# Designing a minibinder for a PilZ domain

How does a binder grip a surface where charged side chains, hydrophobic side chains and exposed backbone lie side by side? Covering nonpolar surface is generally favorable, but any polar group stripped of water needs a new partner. Our site, made mostly of strands and loops, belongs to a PilZ domain-containing protein from Sphingomonadaceae.

Target sequence: MRVLRYSAHQRFAVRRKATIHHEGRRIGSGLLVELSQEGCRIGCLSDAGQSNVLALEISDQVVIKIDGAPPIEGRVRWTEGGILGVRLTHAFHRAELDSLIRTCRGEFDETEAREYGT

The starting design is a helical minibinder of 92 residues: SLRSRLLRELEESKEEVFRKFADISEKDRQRAQDIFTMALYVVEEVMDDLPEFFKKLENIKNMVVKVVSNPEVAKELLEITDSVIRRVKESQ

This is the structural model for those sequences.
């Protein structure tokens, strides 16, 4: 019997407003609540987002847009309980994920920059 | 302030839920994490718009009922969310 095991990628809790786009149209907004190298989850969907996200099918393409970051391209992995699970089209490199987490948490690497300034 | 106290209490409740229910499924753990993240956001960012605040908290309660499999975890999450709703209503 083969057992498919989900790869253990570290998942990061975040909290950032996001818009959800499908076929070039904004279908709703929500809260990005989790990031990993291979996926993300969006909750707190707007009223329109709840209806439109429930109409999405597995593998439908979506784009998640976050202020201050490049668009996140992926496909619907699941929808459950008003949460959208997304599998990224291309997994993040570690540095890309780290930068995106800092953006989504409002963190900046100011300490390293300041050490040489004074 | 009421917001600052609610945020602190939500963080403490999150830590206690994960301590109390350390053996729950990975799915329920992820759901509880998502629920706390959303509740914290709603208290921090939405509480100034009370109609929207209460609407989003009720949506969170509906989510708990639908996605959390362990009934004791679900009960605890619902009680925490209801306490937030009640305290804000009583402060009006």
């Amino acid at each position: 019997m083969r057992v498919l095991r989900y790869s253990a990628h570290q998942r990061f809790a975040v909290r950032r407003k996001a818009t959800i786009h499908h076929e070039g149209r904004r279908i709703g907004s929500g809260l990005l609540v989790e990031l990993s190298q291979e996926g993300c989850r969006i909750g707190c969907l707007s009223d329109a987002g709840q209806s439109n996200v429930l109409a999405l099918e597995i593998s439908d393409q979506v784009v998640i847009k976050i202020d201050g970051a490049p668009p996140i391209e992926g496909r619907v992995r699941w929808t459950e309980g008003g949460i959208l699970g997304v599998r990224l089209t291309h997994a993040f490199h570690r540095a890309e994920l780290d930068s995106l987490i800092r953006t989504c948490r409002g963190e900046f690497d100011e300490t390293e920059a300041r050490e040489y300034g004074t | 302030s009421l917001r600052s106290r609610l945020l602190r209490e939500l963080e403490e409740s999150k830590e206690e839920v994960f301590r109390k229910f350390a053996d729950i499924s990975e799915k329920d753990r992820q759901r509880a994490q998502d629920i706390f993240t959303m509740a914290l956001y709603v208290v921090e960012e939405v509480m100034d718009d009370l109609p929207e605040f209460f609407k989003k908290l009720e949506n969170i309660k509906n989510m708990v009922v639908k996605v959390v499999s362990n009934p004791e975890v679900a009960k605890e999450l619902l009680e925490i969310t209801d306490s937030v709703i009640r305290r804000v209503k009583e402060s009006q």

All structures here are computed, and the effect of each sequence change is inferred from the modelled interface rather than measured. Each mutant is built on, and compared with, the best design so far, called the baseline. Substitutions always refer to the binder.

1. Problem: T37 in helix 2 rests against target R15 and V33, and M63 in helix 3 against target I83. Would T37→V with M63→L bind better or worse than the baseline? Solution: Far worse, by prediction. No reliable pose emerges. Losing threonine's hydroxyl may matter, but either substitution could be responsible.

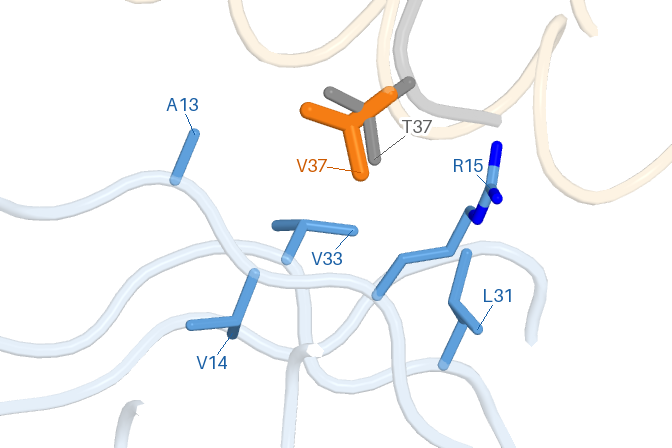
T37→V near target V14, R15 and V33, with the old side chain gray, the new one orange and target residues blue. Only one of the repeated predictions is pictured each time, with dashes for its possible hydrogen bonds; some don't hold up in repeat predictions, and the text doesn't count them.

2. Problem: Near T37, which meets target R15 and V33, binder L40 only grazes target R15. Is T37→F with L40→D beneficial, detrimental or neutral? Solution: Strongly detrimental in the prediction. The binder's placement is uncertain; a bulky ring may crowd the site, and aspartate may weaken the helix.

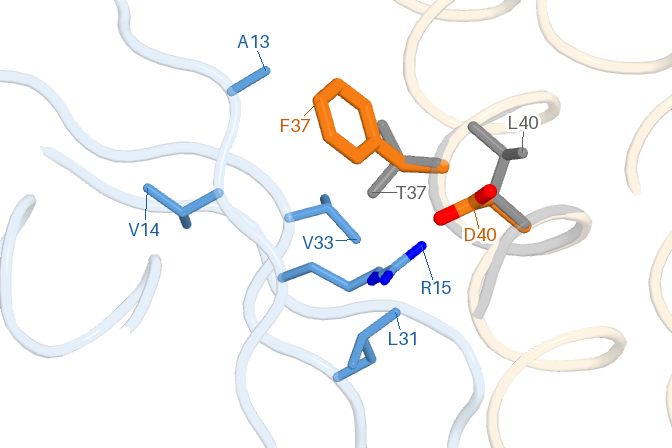
T37→F and L40→D, overlaid on the baseline pose beside target R15 and V33.

3. Problem: At those same positions, facing target R15 and V33, is T37→S with L40→I worth making? Solution: Not for binding; no change is expected, and the baseline stays. S37 keeps threonine's contacts and I40 leans on target R15, while binder Y41 and E44 lose their contacts with that arginine. A small hydroxyl side chain seems tolerated at 37.

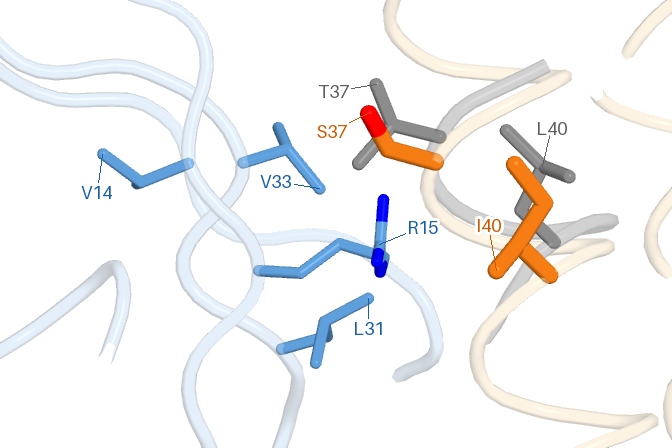
T37→S and L40→I beside target R15 and V33.

4. Problem: E44 in helix 2 forms a salt bridge with target R15, and V67 in helix 3 touches target E80 and G81. Plainly, does E44→D with V67→Y help or harm? Solution: It harms predicted binding. With no dependable pose, we can only suspect that aspartate reaches too short or tyrosine needs too much room.

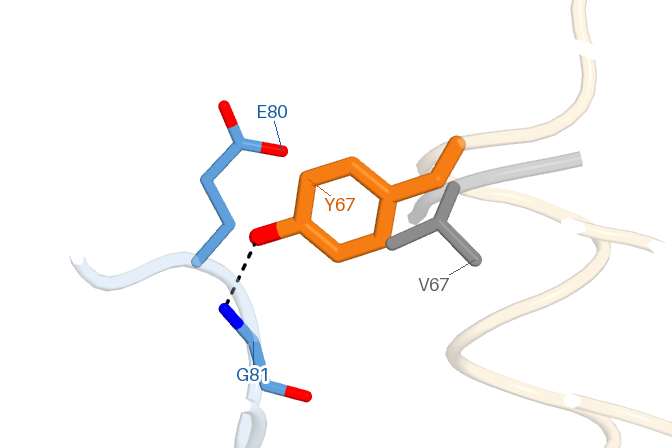
V67→Y beside target E80 and G81.

5. Problem: Q30 in helix 2 hydrogen-bonds to target R11, and K55 in helix 3 pairs with target D47. Is Q30→M with K55→R expected to enhance or reduce affinity? Solution: A reduction is expected, and the pose is unresolved. Arginine keeps the charge, so losing glutamine's amide is a plausible, unproven cause.

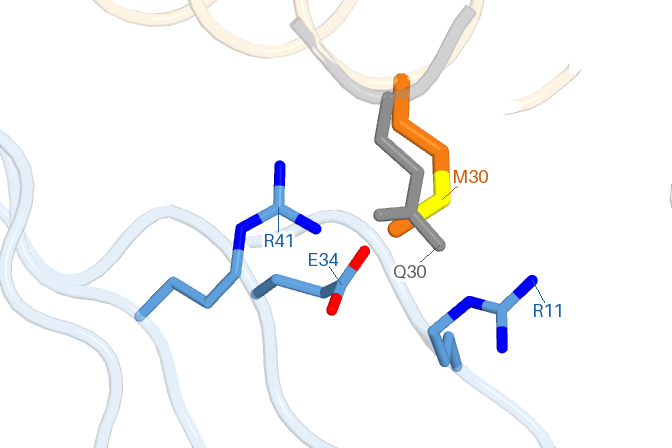
Q30→M near target R11, E34 and R41.

6. Problem: S4 in helix 1 has no steady target contact, while T37 meets target R15 and V33. Would S4→A with T37→Q bind better or worse? Solution: Better, by prediction, and this becomes the baseline. Q37 touches target A13 and V33 and hydrogen-bonds to the backbone of target V14, while binder L40 settles against target R15. A4 makes no steady contact, so glutamine's longer polar reach is the likelier explanation.

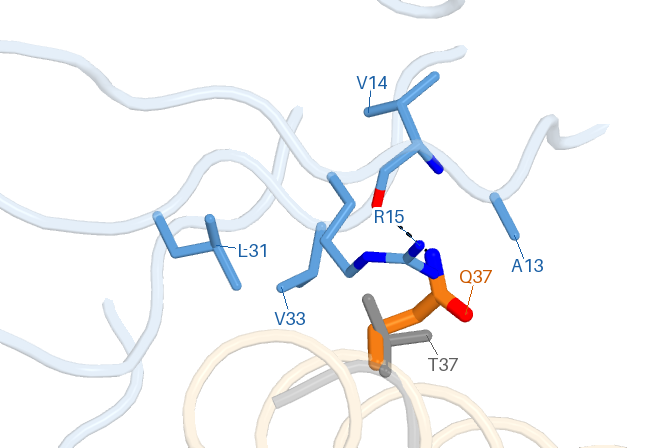
T37→Q beside target A13, V14 and V33.

7. Problem: In helix 2, D34 pairs with target R41, touches target V33 and I83, and lies near the like-charged target E34. M38 covers target G43, C44 and I83. Which label suits D34→S with M38→R: beneficial, detrimental or neutral? Solution: Detrimental, with a large predicted loss. No pose is trustworthy, but removing a salt bridge and burying a new charge could both be costly.

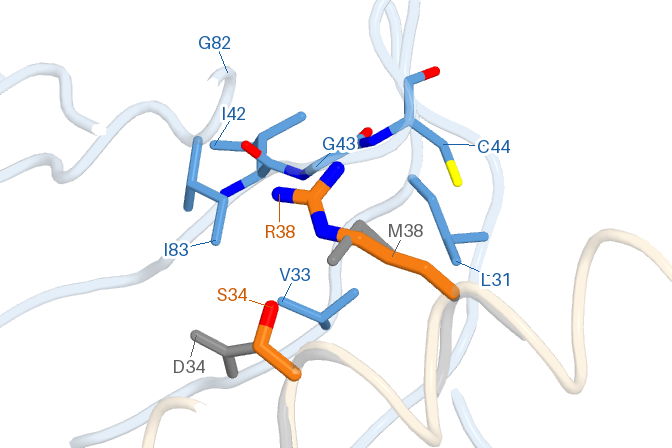
M38→R and D34→S, overlaid on the baseline pose near target V33, G43, C44 and I83.

8. Problem: M38 lies on target G43, C44 and I83, and M63 on target G81 and I83. Is M38→H with M63→Q worth making? Solution: Probably not; binding is predicted to fall sharply. The docking is uncertain, though both replacements are more polar and may suit this patch poorly.

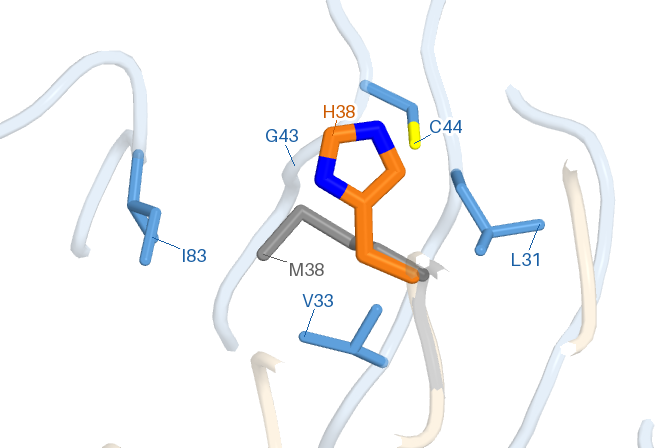
M38→H, overlaid on the baseline pose near target G43, C44 and I83.

9. Problem: Q37 bonds to the target V14 backbone, and L40 touches target R15. Does Q37→V with L40→A help or harm? Solution: It greatly harms predicted binding, leaving no clear pose. Valine's side chain cannot hydrogen-bond and alanine offers less surface, so both may contribute.

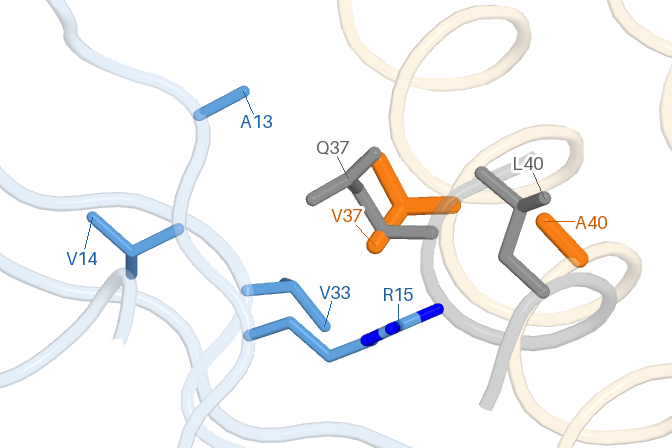
Q37→V and L40→A beside target V14, R15 and V33.

10. Problem: E15 in helix 1 has no steady target contact, and K56 in helix 3 just brushes target C44 and L45. Should we expect E15→R with K56→M to enhance or reduce affinity? Solution: A large enhancement is expected, and both enter the baseline. Binder M56, M38 and Y41 now gather on target L45, and the binder's new R15 grazes target Y116. M38 also trades target C44 for L31. Binder D34 is no longer close to target E34, though K55 loses its salt bridge. A hydrophobic cluster probably explains the gain, but neither substitution is tested alone.

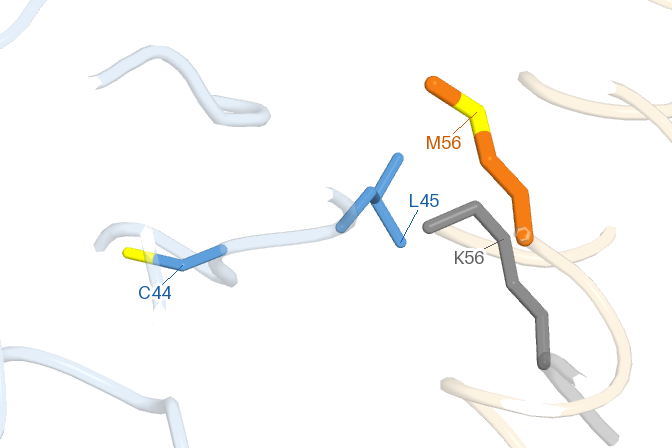
K56→M beside target C44 and L45.

11. Problem: K27 in helix 2 pairs with target E80, and M38 touches target L31, G43 and L45. Would K27→E with M38→L bind better or worse? Solution: Worse, as modelled. E27 puts a negative charge beside target E80, while L38 keeps methionine's partners and adds target V33. Binder D34 again nears target E34, and Y41 leaves target R15. Repulsion looks a likelier cause than leucine's fit.

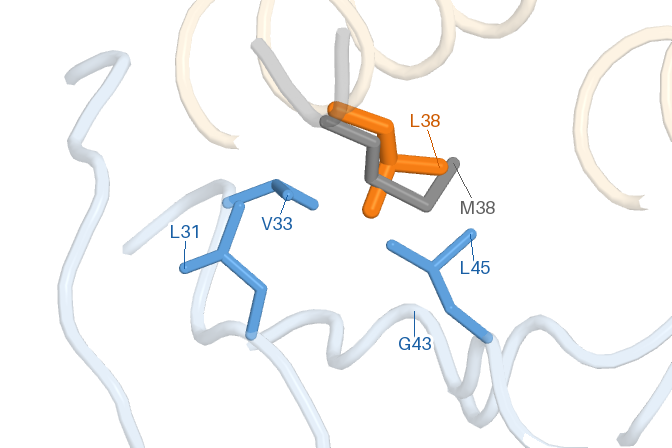
M38→L among target L31, V33, G43 and L45.

12. Problem: D34 pairs with target R41 and touches target V33; Q37 bonds to the target V14 backbone. Is D34→M with Q37→E beneficial, detrimental or neutral? Solution: Predicted to be severely detrimental. The pose is unreliable, but chemistry suggests two losses: methionine cannot form a salt bridge, and charged glutamate cannot donate a hydrogen bond.

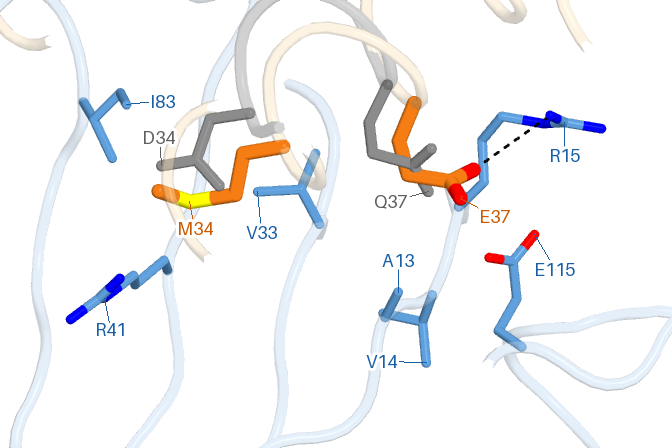
Q37→E and D34→M near target V14, V33 and R41.

13. Problem: K20 in helix 1 makes no lasting target contact, while M56 rests on target L45. Is K20→R with M56→F worth making? Solution: Probably, yes. A gain in binding is predicted, and the baseline takes both. F56 spans target L45 and S46, binder V42 joins in on target L45, and K55 regains target D47. R20 has no steady partner, so the ring's broader surface is the likelier contributor.

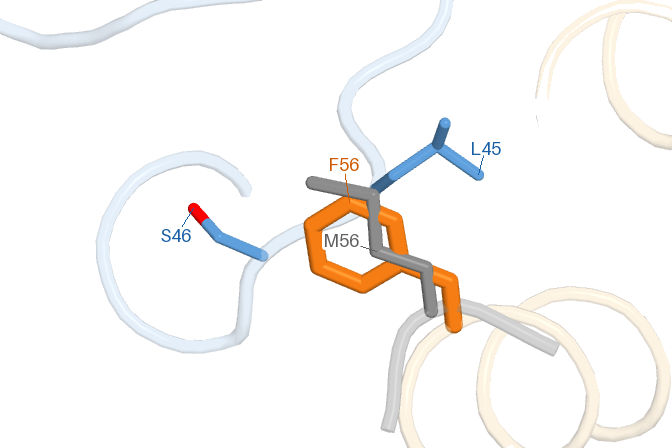
M56→F beside target L45 and S46.

14. Problem: D34 still pairs with target R41, and M63 lies against target G82 and I83. Does D34→F with M63→Y help or harm? Solution: It does great harm to predicted binding. No convincing pose appears; the lost charge or crowding by either ring could account for it.

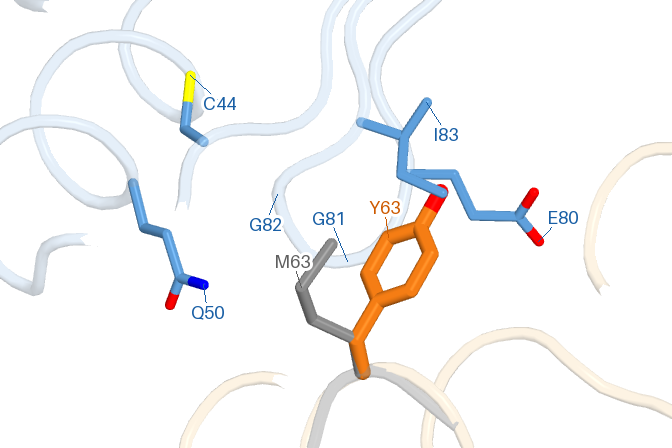
M63→Y, overlaid on the baseline pose near target G81, G82 and I83.

15. Problem: Q37 bonds to target V14 and touches target R15 and V33; F56 covers target L45 and S46. Is Q37→W with F56→Y expected to enhance or reduce affinity? Solution: A large reduction is expected. W37 touches target A13 and R15 without the backbone bond, and Y56 keeps only target L45. Binder L40 and V42 lose contacts and K55 its salt bridge, which new packing along helix 3 apparently cannot offset.

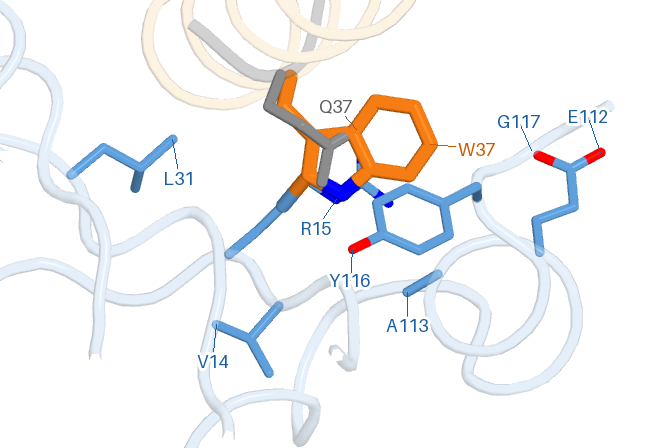
Q37→W near target V14, R15 and Y116.

16. Problem: Again Q37 holds the target V14 backbone, and F56 covers target L45 and S46. Would Q37→T with F56→L bind better or worse? Solution: Far worse, by prediction. T37 touches target R15 and V33 but lacks the backbone bond, and L56 merely skims target C44 and L45. Binder M38 shifts from target L31 and L45 to C44, suggesting that the hydrophobic cluster loosens too.

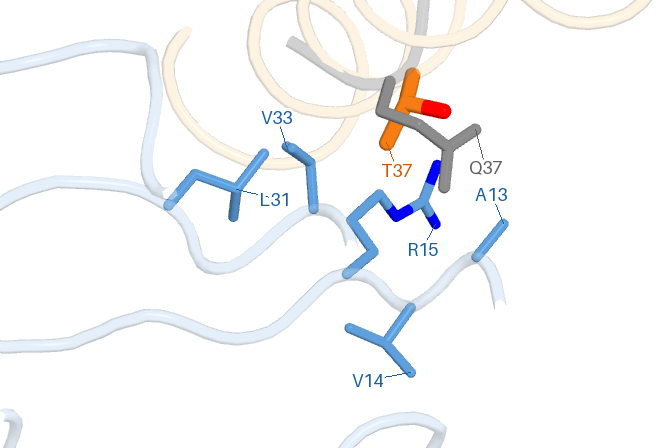
Q37→T beside target V14, R15 and V33.

17. Problem: Q30 now hydrogen-bonds to target R41, the salt-bridge partner of binder D34. Is Q30→D with D34→R beneficial, detrimental or neutral? Solution: Highly detrimental in the prediction, with no settled pose. R34 would probably repel target R41, and an acid one turn away does not seem to compensate.

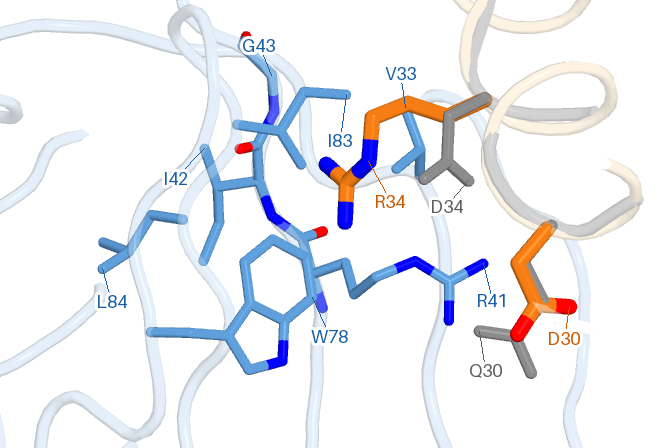
D34→R and Q30→D, overlaid on the baseline pose near target V33, R41 and W78.

18. Problem: Q37 bonds to target V14, and both it and L40 touch target R15. Is Q37→R with L40→I worth making? Solution: Probably not; predicted binding drops steeply, and the placement is uncertain. Since I40 is tolerated in mutant 3, suspicion falls on a long, positive side chain beside target R15.

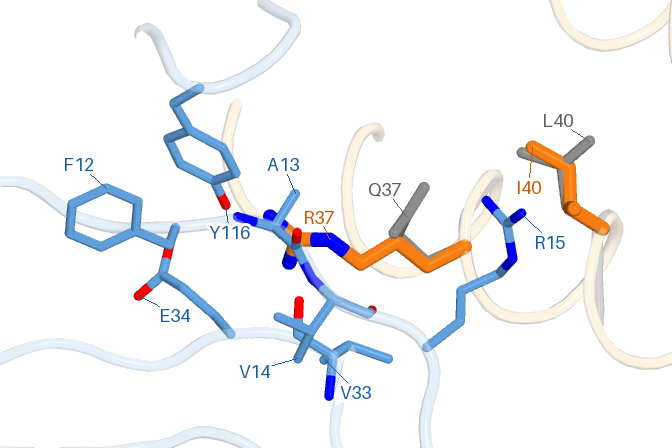
Q37→R and L40→I, overlaid on the baseline pose near target V14, R15 and V33.

The best design is mutant 13, predicted to bind far better than the start, with a confidently modelled interface. It carries S4→A, E15→R, K20→R, T37→Q and K56→F, the last by way of methionine.

Final sequence: SLRARLLRELEESKREVFRRFADISEKDRQRAQDIFQMALYVVEEVMDDLPEFFKFLENIKNMVVKVVSNPEVAKELLEITDSVIRRVKESQ

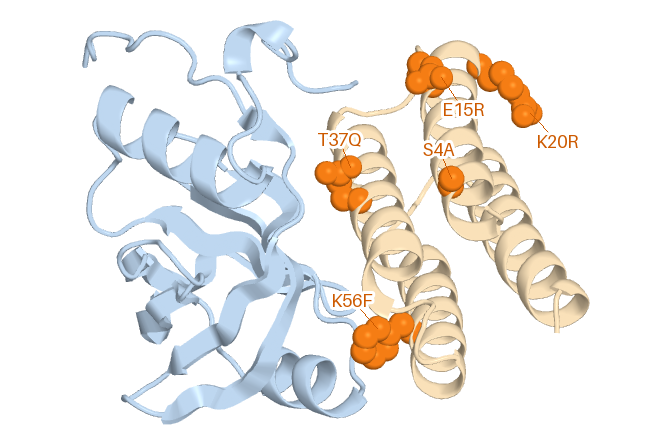
The final complex, with the target pale blue, the binder pale orange and side chains that differ from the start as orange spheres.

What, then, does this target want? Every mutant changes two residues, so preferences at single positions remain inferences. The predictions favor an interface carried by helices 2 and 3, with an uncharged polar side chain at binder position 37, preferably glutamine, which reaches the target V14 backbone. They also favor a generous hydrophobic side chain at 56, preferably phenylalanine, joining binder M38, Y41, V42 and I60 around target L45. Binder M63 and V67 extend that nonpolar cover to target I83.

Around these contacts, the predictions favor matched charges: binder D34, supported by Q30, at target R41; binder K27 and R31 at target E80; and binder E26, E44 and K55 at target R11, R15 and D47, respectively. They argue against valine, aromatic rings or charges at 37, against giving up the acid at 34, against polar replacements at 38, and against an acid facing target E80. Mutants that replace M63 or put tyrosine at 67 also fare poorly in the predictions.